# Designing an antibody Fv against a corrinoid adenosyltransferase

Target, a bacterial corrinoid adenosyltransferase: MKIYTKTGDKGTTSLLGGERVFKDDQRLNAYGTVDELNSLLGLAAAEIENPELLEVLRGIQAELFEVGVDLATPADSKVKIDRFDTAKAERLESLIDKFEERLPVLKNFILPGGSRAGALLHYARTVCRRAERETAALMKTVEIKNPVLVYLNRLSDLLFVLARYCNKIDGAPEIIWKK

Starting Fv, numbered sequentially along each chain: VH: EVQLVESGGGLIQPGGSLRLSCVVSGFTFSAYIMSWIRQAPGKGLEWVSVIYVAGKTYYADSVKGRFTISRDSSQNTLYLQMNSLRAEDTAVYYCARGRWLLEAWGQGTLVTVSS VL: DIQMTQSPSPLSASVGDRVTITCQASQDIFTKLNWYQQKPGKAPKLLIHDAYYLYAGVPSRFSGSGSGTDFTFTISSLQPEDIATYYCQQHIFLPYTFGGGTKVEIK

Co-folded model of the target and the binder:
């Protein structure tokens, strides 16, 4: 990433302490986890033949690239970008509802797993939740609605639904967790 | 502007039937999940029913088999058919857009089930 | 069904006070909890979704926290227009049950 490279490579980052050093480290952590998530979705897509699911996952990967650019660009940066907007989270909500309608209602927790694609999407869900937590740590106030945070929150829900859907179309039964 | 307007409430005897309507505007009705929520006088909110975009429906156990949610996308209208009404069905009935994220609500219509 | 228990109910406070409402779920719901405000004679209005996130247009004096079974809703400085009943709602499993409500009144 150009912006990441300029920030990290140009020598403004210091281990001597200060708020700028902590903010840059937290930013790199959040960005890195989003990058990890995007790679994991690529792995999951490699196990999927369904064209509808592939189209959804590739759309998410493109949006996660935009999330990464947003996270890598501090608010005070001289580089101007289009900031991520809330409309993209609304699209995820529509996708959740669409795929959930094709699934039986859950009344209990399920064990994460199933087919290879289902298991990889369950794993991706947990990485997405880590990305959400790391992004929240970077952003100290809830007063300002953050479109990236809402997007990551919805994405973890979508990945759960897509994992269940992959298991359904792959014929892998879901295992109810019984305490 | 998103608007939801309920109608069809009124006084009915136990065992009777009513059909509630919710006319919507300001959004593409056919693209959204819709819900009914009710509130007995002086009481809290109770989820009643939901209809998904492709038509799948779910109901609270207290109304299952007696109530039917449906929609007519050509008229931008959501319906709740209520049969075999009981005194405990007395409530203000709200339609709302969504299912787990109830973003927009109507002002409600009162149904009173009394002898 | 998942039972949602709110406290206190009711609650009286003065303008400017910090108000705290709690919501307890009968089982783990992770962060799948919303908060709604219902002013007298009006329909409910979504304030907070997924325990933490303010819905668009909601004033910053409202906040939420918690996970698992225990959740908190806070008004940092009570205003006269905040007179309402507040409801939590879980959205992890159908039916999406509401708490009993907390009526907030001005002393």
């Amino acid at each position: 990433m150009k912006i990441y490279t300029k920030t990290g490579d140009k020598g403004t980052t210091s281990l001597l302490g200060g708020e700028r050093v902590f903010k840059d480290d937290q930013r790199l952590n959040a960005y890195g986890t989003v990058d990890e998530l995007n790679s994991l979705l690529g792995l999951a897509a490699a196990e999927i033949e369904n064209p509808e699911l592939l189209e959804v996952l590739r759309g998410i990967q493109a949006e996660l690239f935009e999330v990464g650019v947003d996270l890598a660009t501090p608010a005070d940066s001289k580089v101007k970008i289009d900031r991520f907007d809330t409309a993209k989270a609304e699209r995820l909500e529509s996708l959740i509802d669409k795929f959930e309608e094709r699934l039986p209602v859950l009344k209990n927790f399920i064990l994460p797993g199933g087919s290879r694609a289902g298991a990889l999407l369950h794993y991706a869900r947990t990485v997405c939740r880590r990305a959400e937590r790391e992004t929240a740590a970077l952003m100290k106030t809830v007063e300002i609605k953050n479109p990236v945070l809402v997007y990551l929150n919805r994405l973890s829900d979508l990945l759960f639904v897509l994992a269940r859907y992959c298991n359904k179309i792959d014929g892998a039964p879901e295992i109810i967790w019984k305490k | 502007e998103v608007q939801l307007v309920e109608s069809g409430g009124g006084l009915i005897q136990p065992g009777g039937s009513l059909r509630l309507s919710c006319v919507v505007s300001g959004f593409t009705f056919s693209a959204y999940i819709m819900s009914w929520i009710r509130q007995a006088p002086g009481k809290g909110l109770e989820w009643v029913s939901v209809i998904y975009v492709a038509g799948k429906t779910y109901y609270a156990d207290s109304v299952k088999g007696r109530f039917t949610i449906s929609r007519d996308s050509s008229q931008n209208t959501l319906y709740l058919q209520m049969n075999s009404l009981r005194a405990e069905d007395t409530a203000v009935y709200y339609c709302a857009r969504g299912r787990w994220l109830l973003e927009a609500w109507g002002q409600g219509t009162l149904v009173t089930v009394s002898s | 069904d998942i039972q949602m228990t709110q406290s206190p109910s009711p609650l009286s406070a003065s303008v400017g006070d910090r108000v705290t409402i709690t919501c307890q779920a009968s089982q783990d719901i992770f962060t799948k909890l919303n908060w709604y405000q219902q002013k007298p004679g009006k329909a409910p209005k979504l304030l907070i979704h997924d325990a933490y996130y303010l819905y668009a247009g909601v004033p910053s004096r409202f906040s939420g926290s918690g996970s698992g079974t225990d959740f908190t809703f806070t008004i940092s400085s009570l205003q006269p227009e905040d007179i309402a009943t507040y409801y939590c709602q879980q959205h992890i499993f159908l039916p999406y049950t509401f708490g009993g409500g907390t009526k907030v009144e001005i002393k």

The structures here are computed, so every effect on binding is a prediction rather than a measurement.

## The heavy CDR3 and light CDR1

The first round makes heavy L101->I, heavy E103->R and light F30->M, and the result scores above the start. Heavy E103 sat near the like-charged target E93. Arginine turns that repulsion into a salt bridge, the likeliest source of the gain, despite lying near target R154. Heavy I101 stays peripheral, and light M30 rests on target F109 as the phenylalanine did. All three enter the working design.

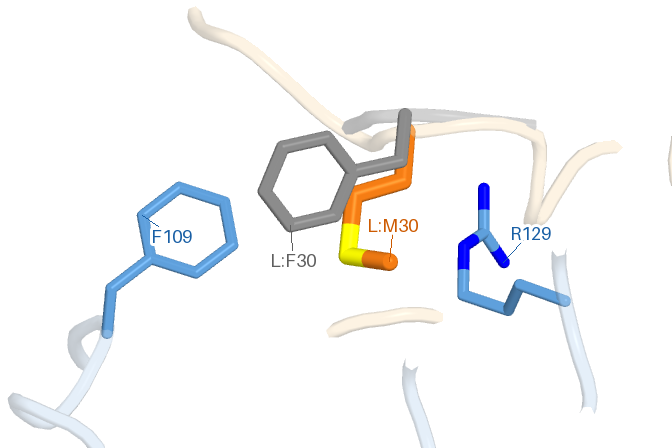
Light F30->M near target F109 and R129, with the old side chain gray, the new one orange and target residues blue. These views use one predicted model apiece and draw its polar contacts as dashes; the description keeps to bonds found in a majority of the models.

With heavy V53->I, light K32->T and light L54->Q, the Fv is far less likely to bind, by the model. Threonine loses the light K32 salt bridge to target D157, and glutamine gives up the leucine's packing on target K145. A new backbone hydrogen bond from heavy I53 to target E101 apparently cannot compensate, and the changes are dropped.

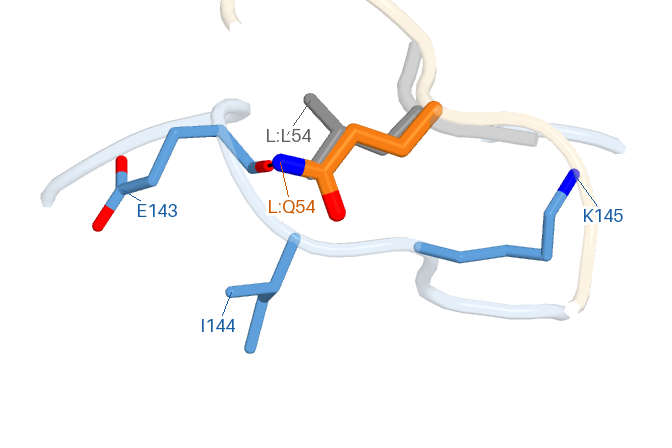
Light L54->Q beside target E143, I144 and K145.

## The CDR2 loops and their neighbors

Heavy I33->L with light L94->W scores level with the working design, so neither is kept. Heavy L33 lies against target D97 just as isoleucine did. In light CDR3, tryptophan only grazes target V105 and K107, where leucine packed on V105, so its bulk seems to add nothing.

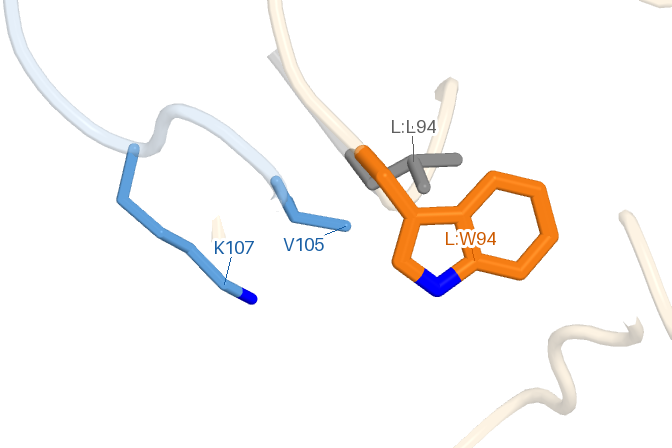
Light L94->W with target V105 and K107.

Next come heavy G55->Q, heavy Y58->D and light Y53->V, expected to give a much weaker binder. Heavy residues 55 and 56 lose their backbone hydrogen bonds to target E101, and aspartate hardly reaches the greasy target V105. Light Y53 had hydrogen-bonded to target E132 and covered L149, V150 and N153, whereas valine keeps only V150. Any of these losses could matter, and the set is discarded.

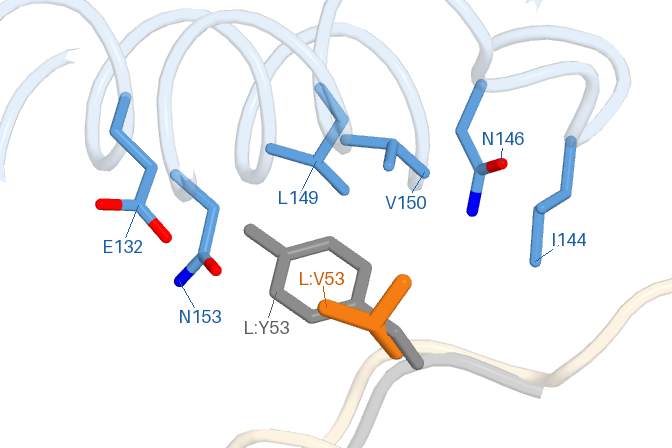
Light Y53->V among target E132, L149, V150 and N153.

Pairing heavy A54->G with light H91->Y makes binding more likely, by the model. Glycine preserves the backbone hydrogen bond to target E101. In light CDR3, histidine had no stable contact, while the longer tyrosine hydrogen-bonds to target R154. That added reach plausibly helps, though neither change is tested alone. Both join the working design.

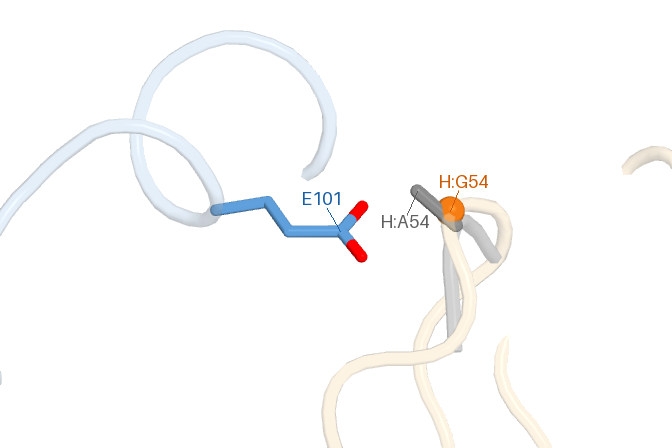
Heavy A54->G next to target E101.

Heavy Y52->N and light D50->P together score far below the working design and are rejected. Asparagine still touches target E101 but loses the tyrosine's hydrogen bond to E100. Proline stays against target N153 but has no charge to continue the aspartate's salt bridge with R154, probably a costly loss.

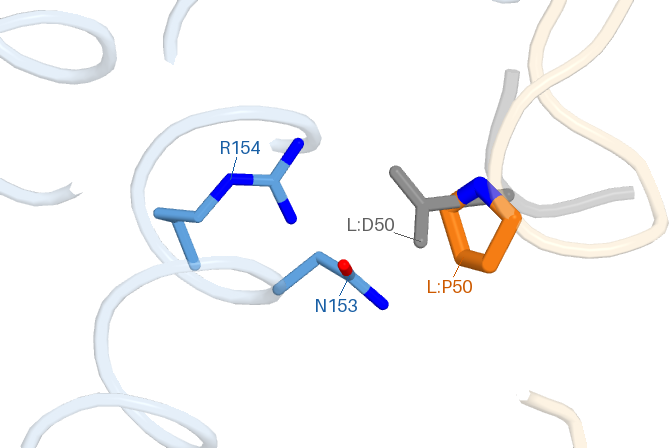
Light D50->P beside target N153 and R154.

A weaker binder is expected from light Y52->K plus light Y91->A, and neither stays. Light Y52 had no lasting target contact, and lysine merely brushes target I144. Alanine removes the light Y91 hydrogen bond to target R154, and the light D50 salt bridge goes too, which suggests the tyrosine helps organize this site.

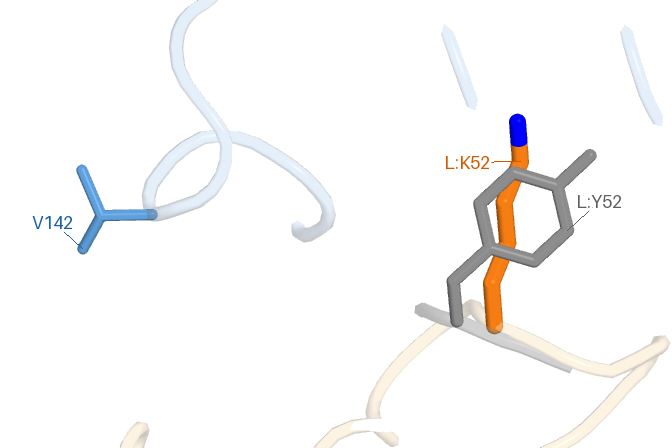
Light Y52->K with target V142.

## Around the target's acidic helix and N153

The round with heavy I33->V and light T31->N scores above the working design, and both are carried forward. Valine keeps the packing on target D97, which heavy Y52 now shares. Light T31 scarcely reached target N153, but asparagine hydrogen-bonds to it, as light D50 now does. Amides both donate and accept hydrogen bonds, so this pairing may explain the gain.

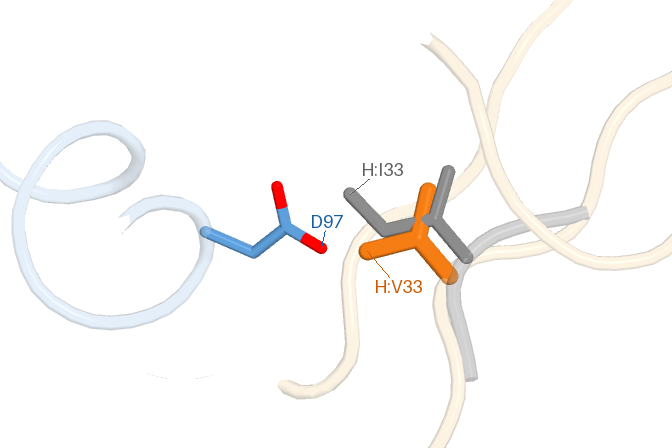
Heavy I33->V against target D97.

After heavy R103->S, light N31->S and light L94->Y, the model finds the Fv less likely to bind. Heavy R103 had salt bridges to target E90 and E93, and light N31 had its hydrogen bond to N153. The serines seem too short to reach, and tyrosine only skims target V105. None is retained.

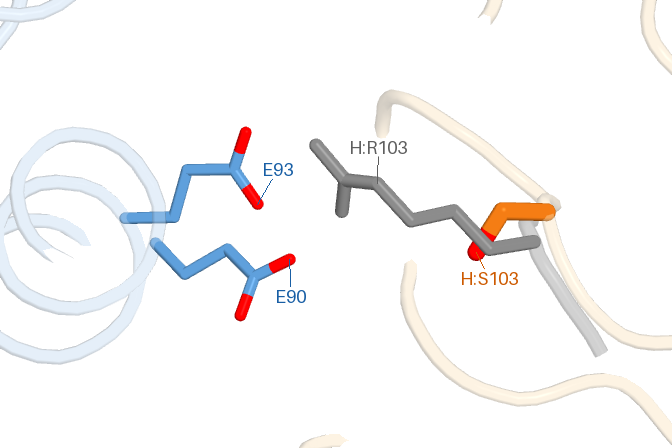
Heavy R103->S facing target E90 and E93.

Heavy Y52->L combined with heavy K56->F scores below the working design and is set aside. Both new side chains still pack on target E101, but the backbone hydrogen bonds from heavy residues 54, 55 and 56 to that glutamate vanish. Hydrophobic contact looks like a poor substitute for cradling its carboxylate.

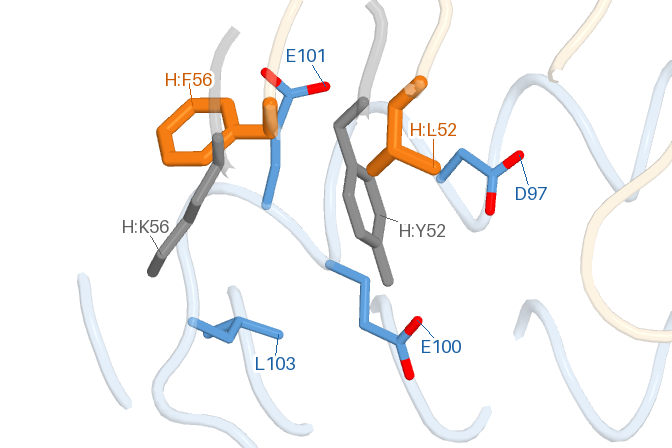
Heavy Y52->L and K56->F around target D97, E100, E101 and L103.

Light K32->N with light Y53->M is expected to be a far weaker binder and is not adopted. Asparagine escapes the lysine's repulsion from target R154 but forfeits the D157 salt bridge. Methionine preserves the tyrosine's packing without its hydrogen bond to target E132, which light Y52 picks up. Heavy R103 also loses target E90. Light K32 and Y53 both look valuable, though their effects are not separated.

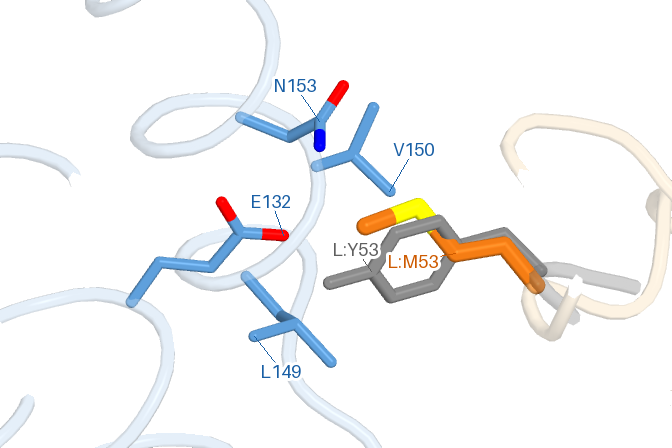
Light Y53->M over target E132, L149, V150 and N153.

## Heavy CDR3 and the surrounding loops

Heavy V33->T and heavy W100->S leave binding about as likely, by the model, and the working design stands. Threonine trades packing on target D97 for a hydrogen bond. Serine abandons the tryptophan's contacts with target I96, R154 and D157, and the contacts do not clearly explain why that is tolerated.

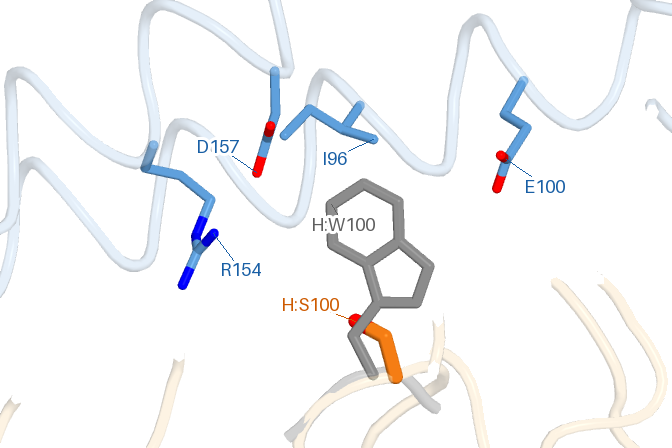
Heavy W100->S near target I96, E100, R154 and D157.

An equally strong binder, roughly, is expected from heavy W100->L with light L54->P, and neither is taken up. Leucine makes only glancing contact with target I96 and D97, again suggesting the tryptophan is dispensable. Proline keeps light residue 54 on target K145 and adds I144.

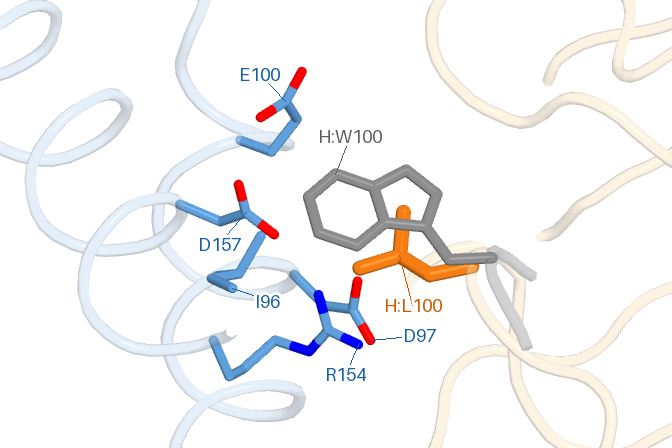
Heavy W100->L amid target I96, D97, E100, R154 and D157.

Trying heavy Y52->R with light I92->L gives a design that scores below the working one, so it is dropped. Arginine forms salt bridges with target D97 and E100, where tyrosine packed on D97 and E101. Leucine still meets target F109, but light F93 loses that ring, and heavy W100 leaves target R154 and D157. The new charge pairs may not repay these shifts or the cost of shedding water.

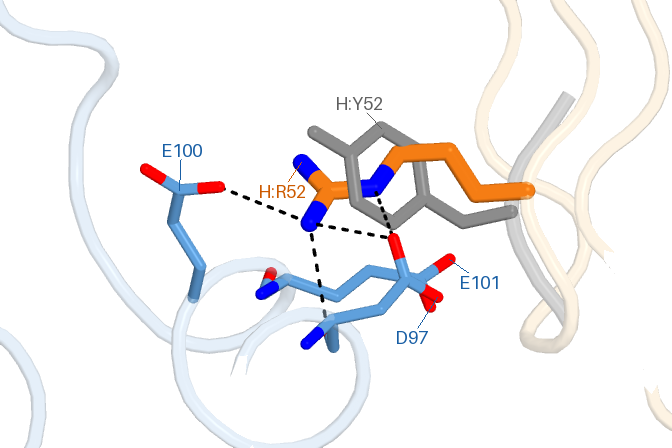
Heavy Y52->R with target D97, E100 and E101.

Heavy G55->K plus light L54->F scores about even and is not kept. The hydrogen bond from heavy residue 55 to target E101 uses the backbone and survives with lysine. Phenylalanine extends the leucine's packing from target K145 to I144, with no evident benefit.

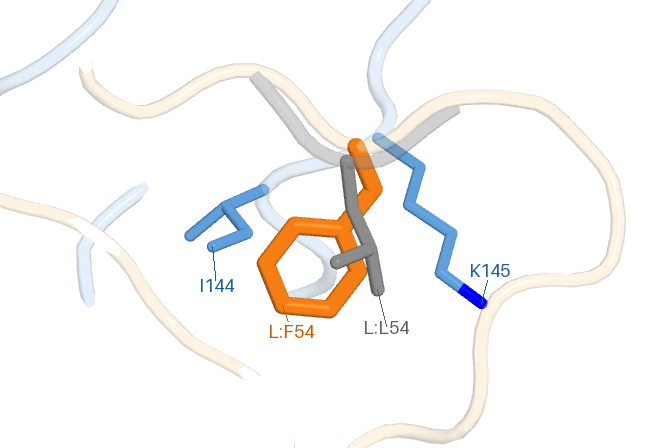
Light L54->F against target I144 and K145.

With heavy V33->T, heavy R99->K and light M30->F, the model sees little change in the chance of binding, and the working design stays. Lysine keeps the arginine's salt bridges to target D97 and E100, so the charge appears to be what counts. Threonine again hydrogen-bonds to target D97, and phenylalanine takes over the methionine's packing on F109.

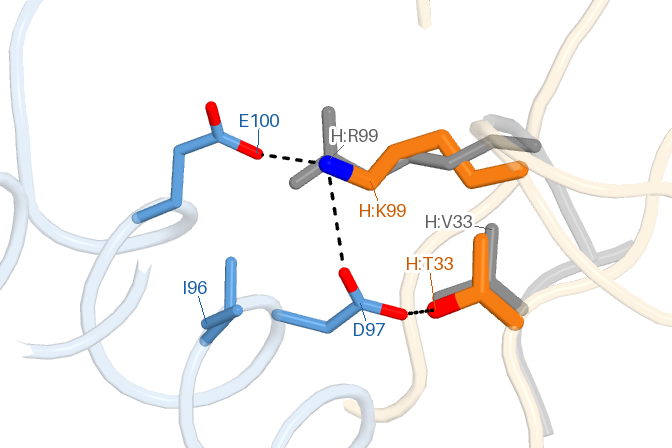
Heavy R99->K and V33->T near target I96, D97 and E100.

## The whole interface

The best design carries heavy I33->V, A54->G, L101->I and E103->R, with light F30->M, T31->N and H91->Y. It scores far above the start, with a confidently predicted interface.

Final sequence: VH: EVQLVESGGGLIQPGGSLRLSCVVSGFTFSAYVMSWIRQAPGKGLEWVSVIYVGGKTYYADSVKGRFTISRDSSQNTLYLQMNSLRAEDTAVYYCARGRWILRAWGQGTLVTVSS VL: DIQMTQSPSPLSASVGDRVTITCQASQDIMNKLNWYQQKPGKAPKLLIHDAYYLYAGVPSRFSGSGSGTDFTFTISSLQPEDIATYYCQQYIFLPYTFGGGTKVEIK

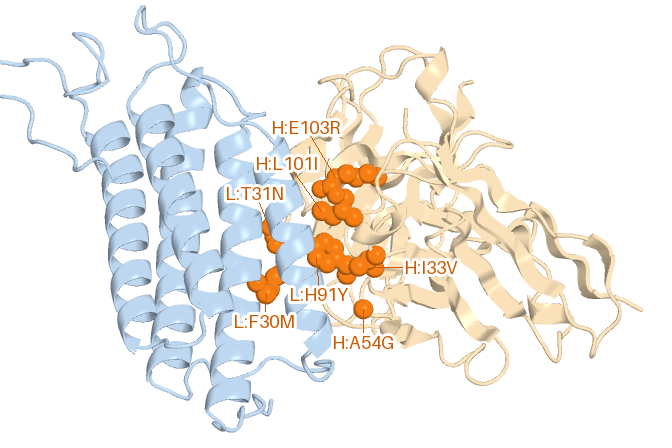
The final complex, with the target pale blue, the binder pale orange and side chains that differ from the start as orange spheres.

Although the changes always came in groups, the predictions favor a consistent pattern. The target's acidic helix wants positive side chains: heavy R103 for E90 and E93, and arginine or lysine at heavy 99 for D97 and E100. Target E101 suits the backbone of heavy 54 to 56, with tyrosine at heavy 52.

Across the site, the predictions favor light K32 for target D157, light D50 and Y91 for R154, light N31 for N153, and light Y53 for E132 and the L149/V150 patch. The target loop from V105 to F109 takes nonpolar packing from heavy Y58 and light M30, I92, F93 and L94. Heavy 33 and 100 and light 30 tolerate alternatives, as does light 54 with nonpolar residues.

Avoid an acid at heavy 103, neutralizing light K32 or D50, replacing heavy Y52 or light Y53, and shortening side chains that reach polar partners. Extra contacts alone do not ensure stronger predicted binding.